Student: The target is PurS, a phosphoribosylformylglycinamidine synthase subunit from Lactobacillaceae.

Target sequence: MYLAKIHITHKASILDPQGEAIKNALHRLDYQDVSNITAGKYFETTLTSDSKEQAEATTRSICESLLANQNMETFLFTVEKVED

Starting nanobody: EVQLVESGGGLVQPGGSLRLSCAASGFDFDDYYAIHWVRRAPGKGEELVARIFLDGGATYYADSVKGRFTISADISKNTAYLQMNSLRVEDTAVYYCARADGFIGGSPDLRALAHWGQGTLVTVSS

The predicted pose of the binder on its target:
Amino acid sequence: MYLAKIHITHKASILDPQGEAIKNALHRLDYQDVSNITAGKYFETTLTSDSKEQAEATTRSICESLLANQNMETFLFTVEKVED
Amino acid sequence: EVQLVESGGGLVQPGGSLRLSCAASGFDFDDYYAIHWVRRAPGKGEELVARIFLDGGATYYADSVKGRFTISADISKNTAYLQMNSLRVEDTAVYYCARADGFIGGSPDLRALAHWGQGTLVTVSS
Repeated sequence: MYLAKIHITHKASILDPQGEAIKNALHRLDYQDVSNITAGKYFETTLTSDSKEQAEATTRSICESLLANQNMETFLFTVEKVED
Repeated sequence: EVQLVESGGGLVQPGGSLRLSCAASGFDFDDYYAIHWVRRAPGKGEELVARIFLDGGATYYADSVKGRFTISADISKNTAYLQMNSLRVEDTAVYYCARADGFIGGSPDLRALAHWGQGTLVTVSS
């Protein structure tokens, strides 16, 4: 069994509407020196793949097809074998 | 220890060609899915030039180099290459080979690159 740990981050050069809303809220809370903030996503998934290479291919496919907007986000993941 | 060593830089006239090499040690290329070439021009920040995914050969190029540069890899030699053709003065920079600590994809993001070579200088001048 394999564990994939997946980090999805927004490209800093592209405005994130959620990040803009959070920044404006922080300014209203008197954190005026926040010049930028971006929101990201973290996922963990377990895979019953037959090999590490298969688990990596499946994880890449999941990131490309669903978890990340490849135009606006970068994904980074690692895959490790876990017991059972 | 992961090491990346660039070579092949030098002085070249505009319109000329160079091929850069990135020799890797401390890991096998087929354990990591992307190698990046990044450049830093004098007084400028870092720019991702090219990226190659080692498991399928998919490539990315910055718009500024598309059609002129070609990234490739020889897995048996643990070496990545950047073929630079039709060089321009604005291509003058230190060129770095880099990788992340994991599989990286989607939009380019230099903040994810964990291991960098020492760089090789490319000077394009008439």

Tutor: Every structure and binding effect here is computed, not measured.

Student: Numbering each chain sequentially, characterise the predicted outcome of F to Q at position 103, in the binder's CDR3.

Tutor: Impaired binding, so the start remains the current lead. Neither version is placed reliably on the target, so contacts cannot explain why.

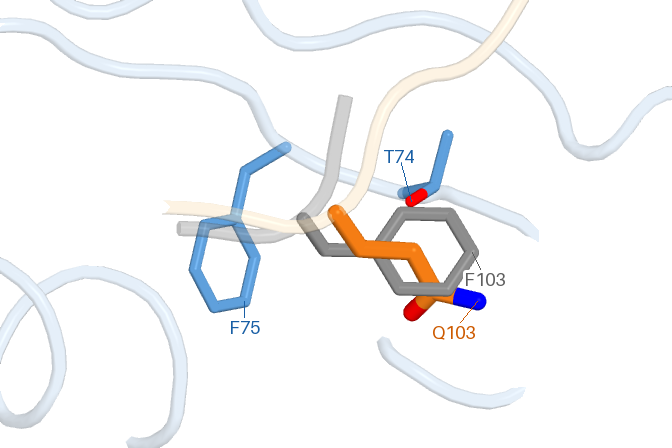
F to Q at position 103, old binder overlaid on the new pose, with the old side chain gray, the new orange, and target T74 and F75 blue. Each close-up shows one of several predicted models, with close polar atoms joined by dashes; the text counts only contacts that most of the models share.

Student: Would one anticipate weaker binding from G to D at position 106, also in CDR3?

Tutor: No, comparable binding is predicted. The pose stays uncertain, and the substitution is not kept.

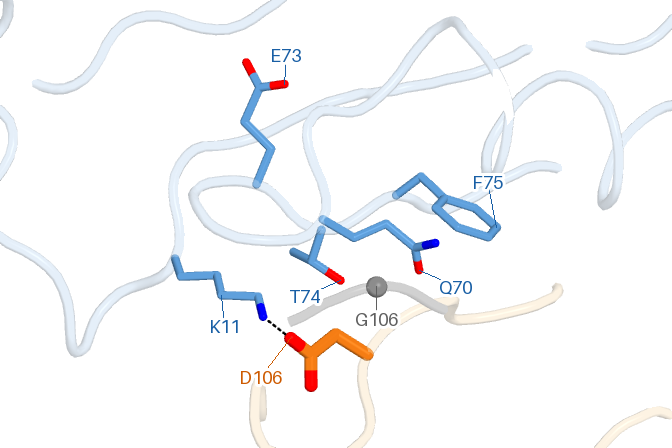
G to D at position 106, with target K11, E73 and F75.

Student: Does G to F at position 102, in the same loop, push predicted affinity up or down?

Tutor: Down, so glycine stays. Again there is no dependable pose to interpret.

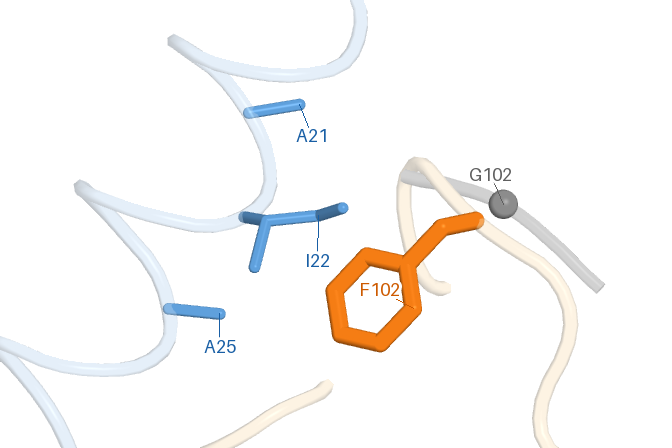
G to F at position 102, old binder overlaid on the new pose, with target A21, I22 and A25.

Student: Would I to L at position 104 improve our hit?

Tutor: Yes, a large predicted improvement, and this becomes the current lead. A credible pose emerges, with CDR3's L104 resting against L76 on a target strand. Both side chains are hydrophobic and equal in size, but leucine branches farther from the backbone, which may fit this surface better.

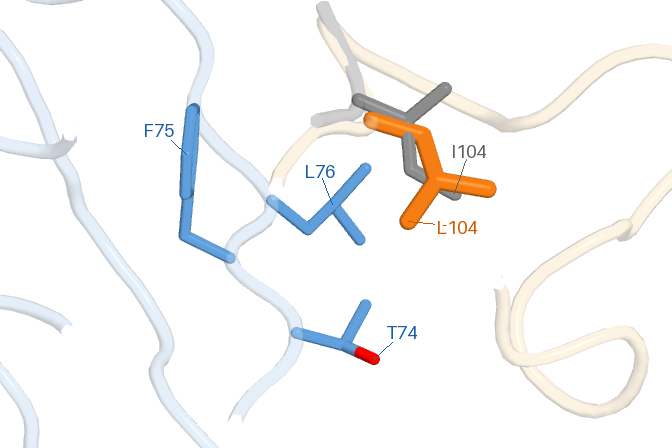
I to L at position 104, with target T74, F75 and L76.

Student: Characterise the outcome of G to R at position 106.

Tutor: Greatly impaired binding is predicted. The glycine brushes target Q70, E73 and F75, whereas arginine leaves the pose unresolved. This pose probably has little room there. Aspartate's earlier neutrality comes from a design with no settled pose to lose.

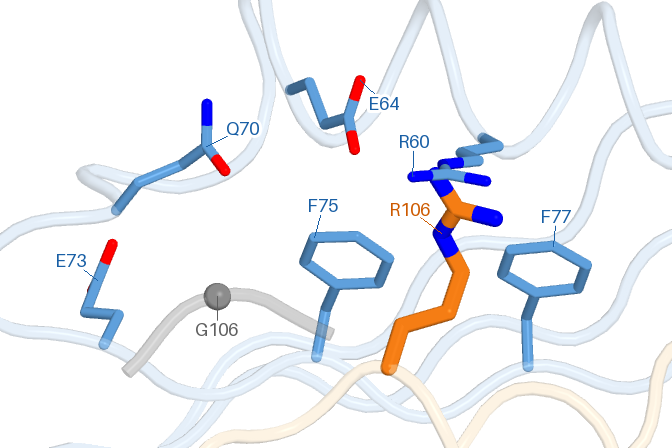
G to R at position 106, overlaid on the earlier pose, with target Q70, E73 and F75.

Student: Would one anticipate weaker binding from A to E at position 58, in CDR2?

Tutor: No, better binding is expected, and the substitution joins the current lead. Alanine makes no lasting contact, while the longer, negatively charged glutamate forms a salt bridge with R60 on a target helix, the likely source of the gain.

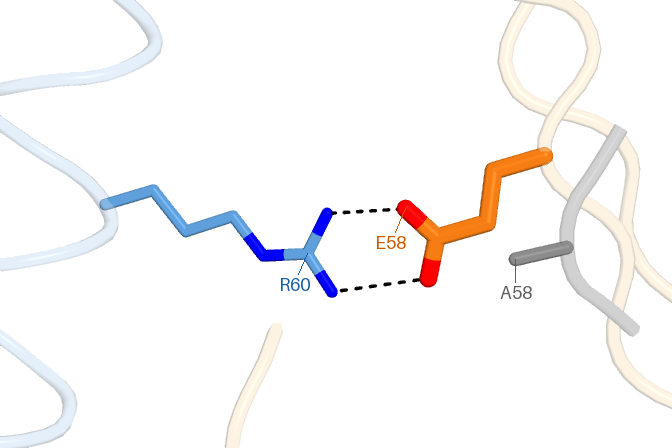
A to E at position 58, with target R60.

Student: In your opinion, does G to Y at position 106 push affinity up or down?

Tutor: Far down, by prediction. Glycine's light contact with target Q70, E73 and F75 gives way to an uncertain placement. A neutral ring fares like charged arginine, suggesting that bulk or lost flexibility is the trouble.

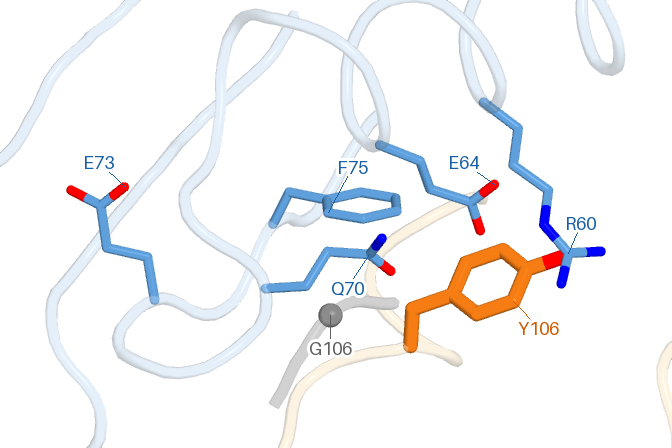
G to Y at position 106, overlaid on the earlier pose, with target Q70, E73 and F75.

Student: Would S to G at position 107, in CDR3, improve on the current lead?

Tutor: Yes, a predicted improvement, and it is carried forward. Serine lies against target K11, with backbone hydrogen bonds to Q70, E73 and T74; glycine only grazes T74. However, binder G106 gains a backbone hydrogen bond to target K11, and binder D109 a hydrogen bond to target T74. A more flexible loop may let these neighbours settle better.

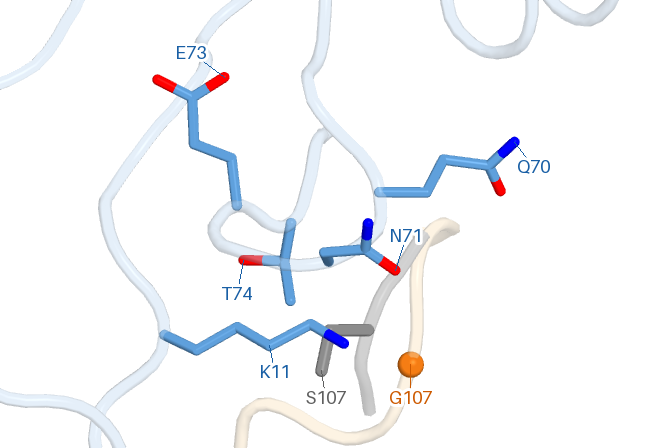
S to G at position 107, with target K11, Q70, E73 and T74.

Student: Characterise the outcome of G to M at position 105.

Tutor: Severely impaired binding is predicted. Binder G105 hydrogen-bonds to target F75, backbone to backbone, and with methionine no clear pose remains. A side chain plausibly obstructs that close approach to the strand.

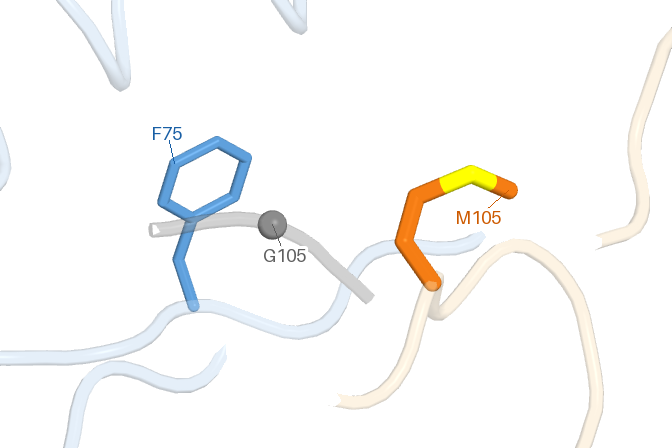
G to M at position 105, overlaid on the earlier pose, with target F75.

Student: Would one expect L to S at position 104 to bind less well than the current lead?

Tutor: Yes, weaker binding is expected. Leucine nestles against target L76, while small, polar serine merely skims F75 and L76, presumably giving up hydrophobic contact.

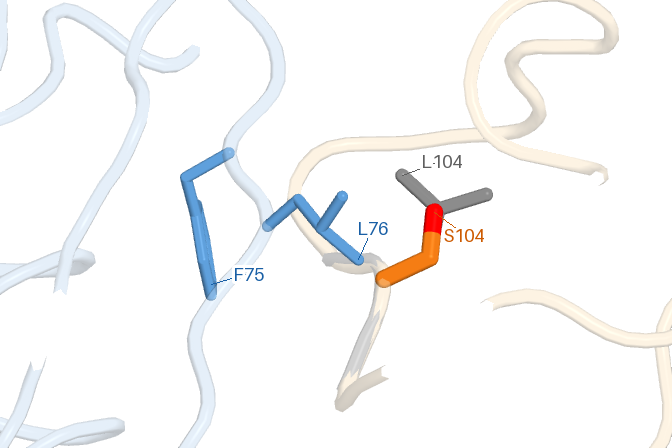
L to S at position 104, with target F75 and L76.

Student: Which way does D to R at position 109, in CDR3, push predicted affinity?

Tutor: Down. Arginine still hydrogen-bonds to target T74 but loses aspartate's packing there. Binder R111 also loses its hydrogen bond to the backbone of target H10 and its contact with A12. The long, positive side chain may unsettle its neighbour.

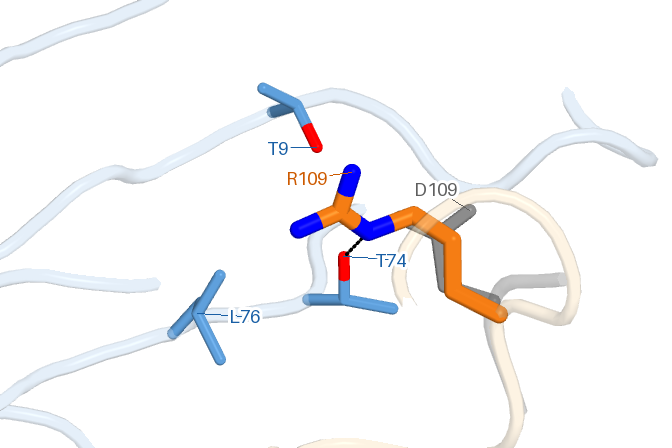
D to R at position 109, with target T9, T74 and L76.

Student: Would F to Y at position 103 improve our hit?

Tutor: No, a large predicted setback. Both rings sit against target R60, F75 and F77, with a backbone hydrogen bond to F77, and tyrosine even adds a hydrogen bond to R60. Binder D55 now approaches target E56, possibly causing repulsion, but the contacts do not clearly explain so large a loss.

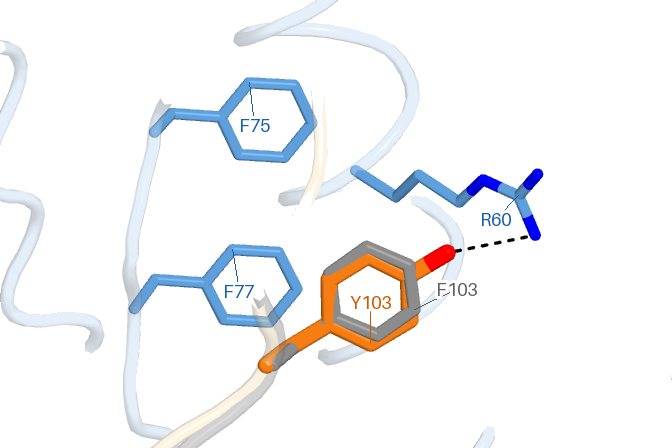
F to Y at position 103, with target R60, F75 and F77.

Student: Characterise the trial of Y to K at position 32, in CDR1.

Tutor: Predicted binding is greatly impaired. Tyrosine leans on target E56, whereas lysine contacts target E53 and forms a salt bridge with it. That charge pair apparently cannot replace the ring's broad surface.

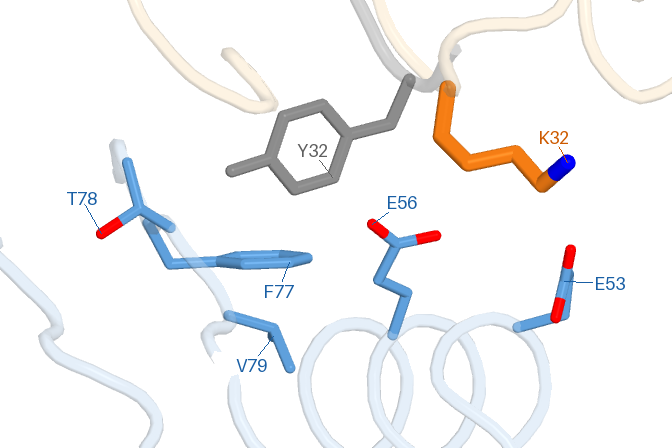
Y to K at position 32, with target E53 and E56.

Student: Would one anticipate weaker binding from G to L at position 107?

Tutor: Yes, weaker binding is predicted. Where glycine only grazes target T74, leucine touches K11 and M72 and makes backbone hydrogen bonds to E73 and T74. Binder L104 and P108 also gain contacts with target T74 and K11, respectively. Yet the hydrogen bonds from binder G106 to target K11 and binder D109 to target T74 vanish. Serine lacks them too, so they may matter more than this position's own contacts.

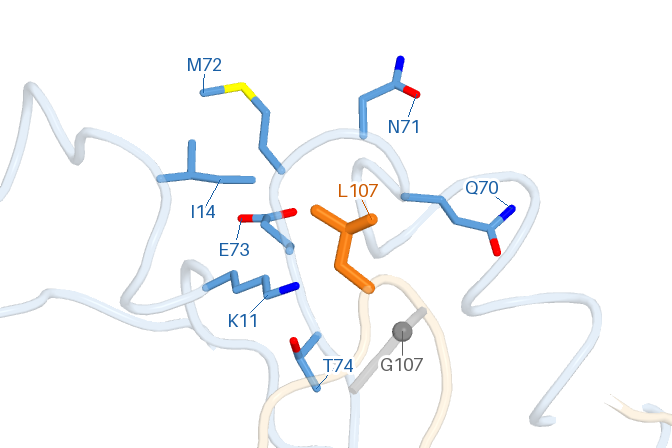
G to L at position 107, with target K11, M72, E73 and T74.

Student: Does G to P at position 102 move predicted affinity up or down?

Tutor: Sharply down. Glycine lightly touches target L76, F77 and T78; with proline, the binder has no trustworthy placement. Since phenylalanine also fares worse, this position may need glycine's smallness or backbone freedom.

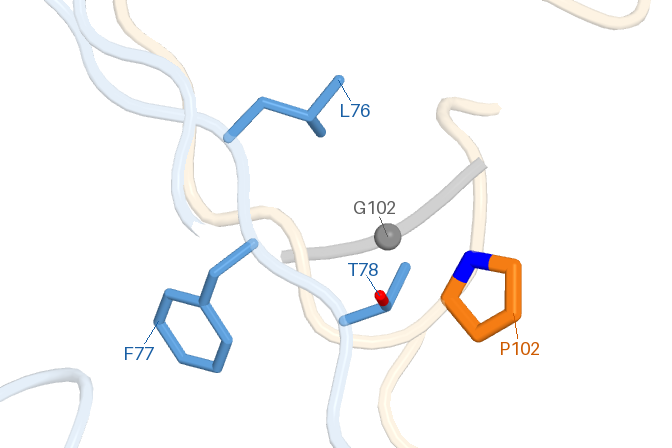
G to P at position 102, overlaid on the earlier pose, with target L76, F77 and T78.

Student: Would D to S at position 109 improve on the current lead?

Tutor: No, a major setback is predicted. Serine keeps contact with target T74 but loses the hydrogen bond. Although binder G107 gains a backbone hydrogen bond to that threonine, binder G106 lets go of target K11, and binder R111 of target A12. As the arginine trial also suggests, aspartate seems to organise this stretch.

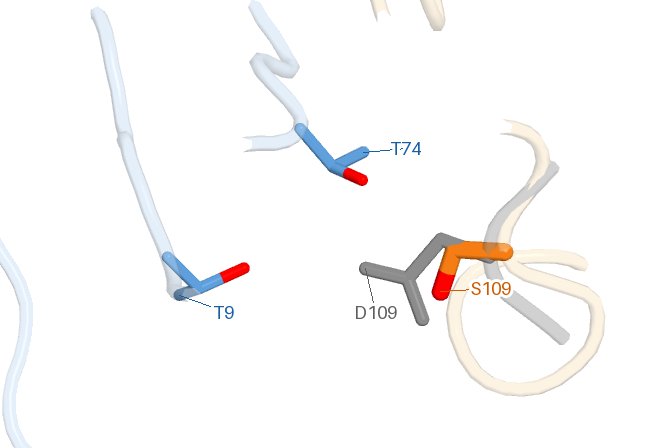
D to S at position 109, with target T9 and T74.

Student: Characterise the outcome of F to I at position 103.

Tutor: Much poorer predicted binding. Phenylalanine fits against target R60, F75 and F77, while isoleucine yields no convincing pose. Taken with glutamine and tyrosine, this suggests a preference for a flat ring without a polar tip.

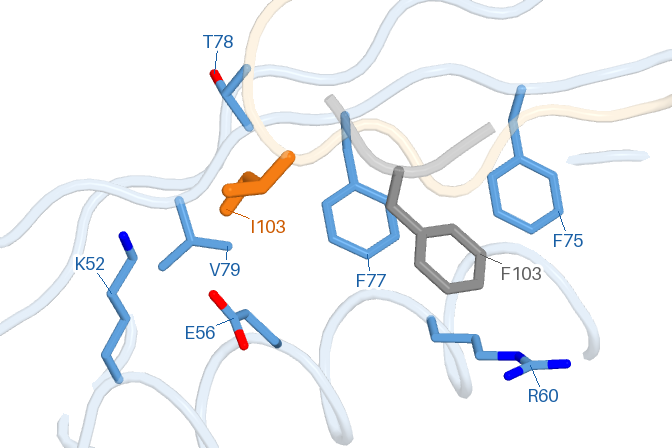
F to I at position 103, overlaid on the earlier pose, with target R60, F75 and F77.

Student: Which variant ranks highest overall?

Tutor: The one combining I to L at position 104, A to E at position 58 and S to G at position 107. It is predicted to bind far better than the start, with moderate confidence in its interface.

Its sequence: EVQLVESGGGLVQPGGSLRLSCAASGFDFDDYYAIHWVRRAPGKGEELVARIFLDGGETYYADSVKGRFTISADISKNTAYLQMNSLRVEDTAVYYCARADGFLGGGPDLRALAHWGQGTLVTVSS

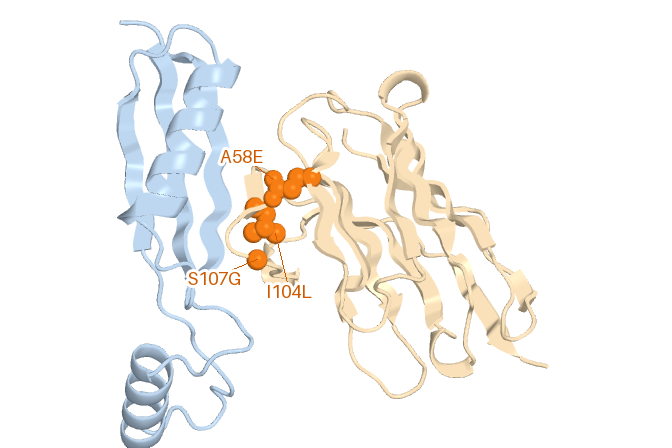
The final complex, target pale blue and binder pale orange, with side chains that differ from the start as orange spheres.

Student: What does this target want from a binder?

Tutor: The predictions favor a CDR3 lying along the target strand from T74 to F77, held by backbone hydrogen bonds from binder positions 103 and 105. They favor phenylalanine at 103, leucine at 104 against target L76, and aspartate at 109 bonded to target T74. Binder R111 contacts target H10 and A12, though no trial varies it. Outside CDR3, they favor glutamate at 58 opposite target R60 and tyrosine at 32 against target E56.

They argue against bulky or rigid replacements for the binder's glycines at 102, 105, 106 and 107, and against adding a hydrogen bond or salt bridge at the expense of existing packing or neighbouring bonds.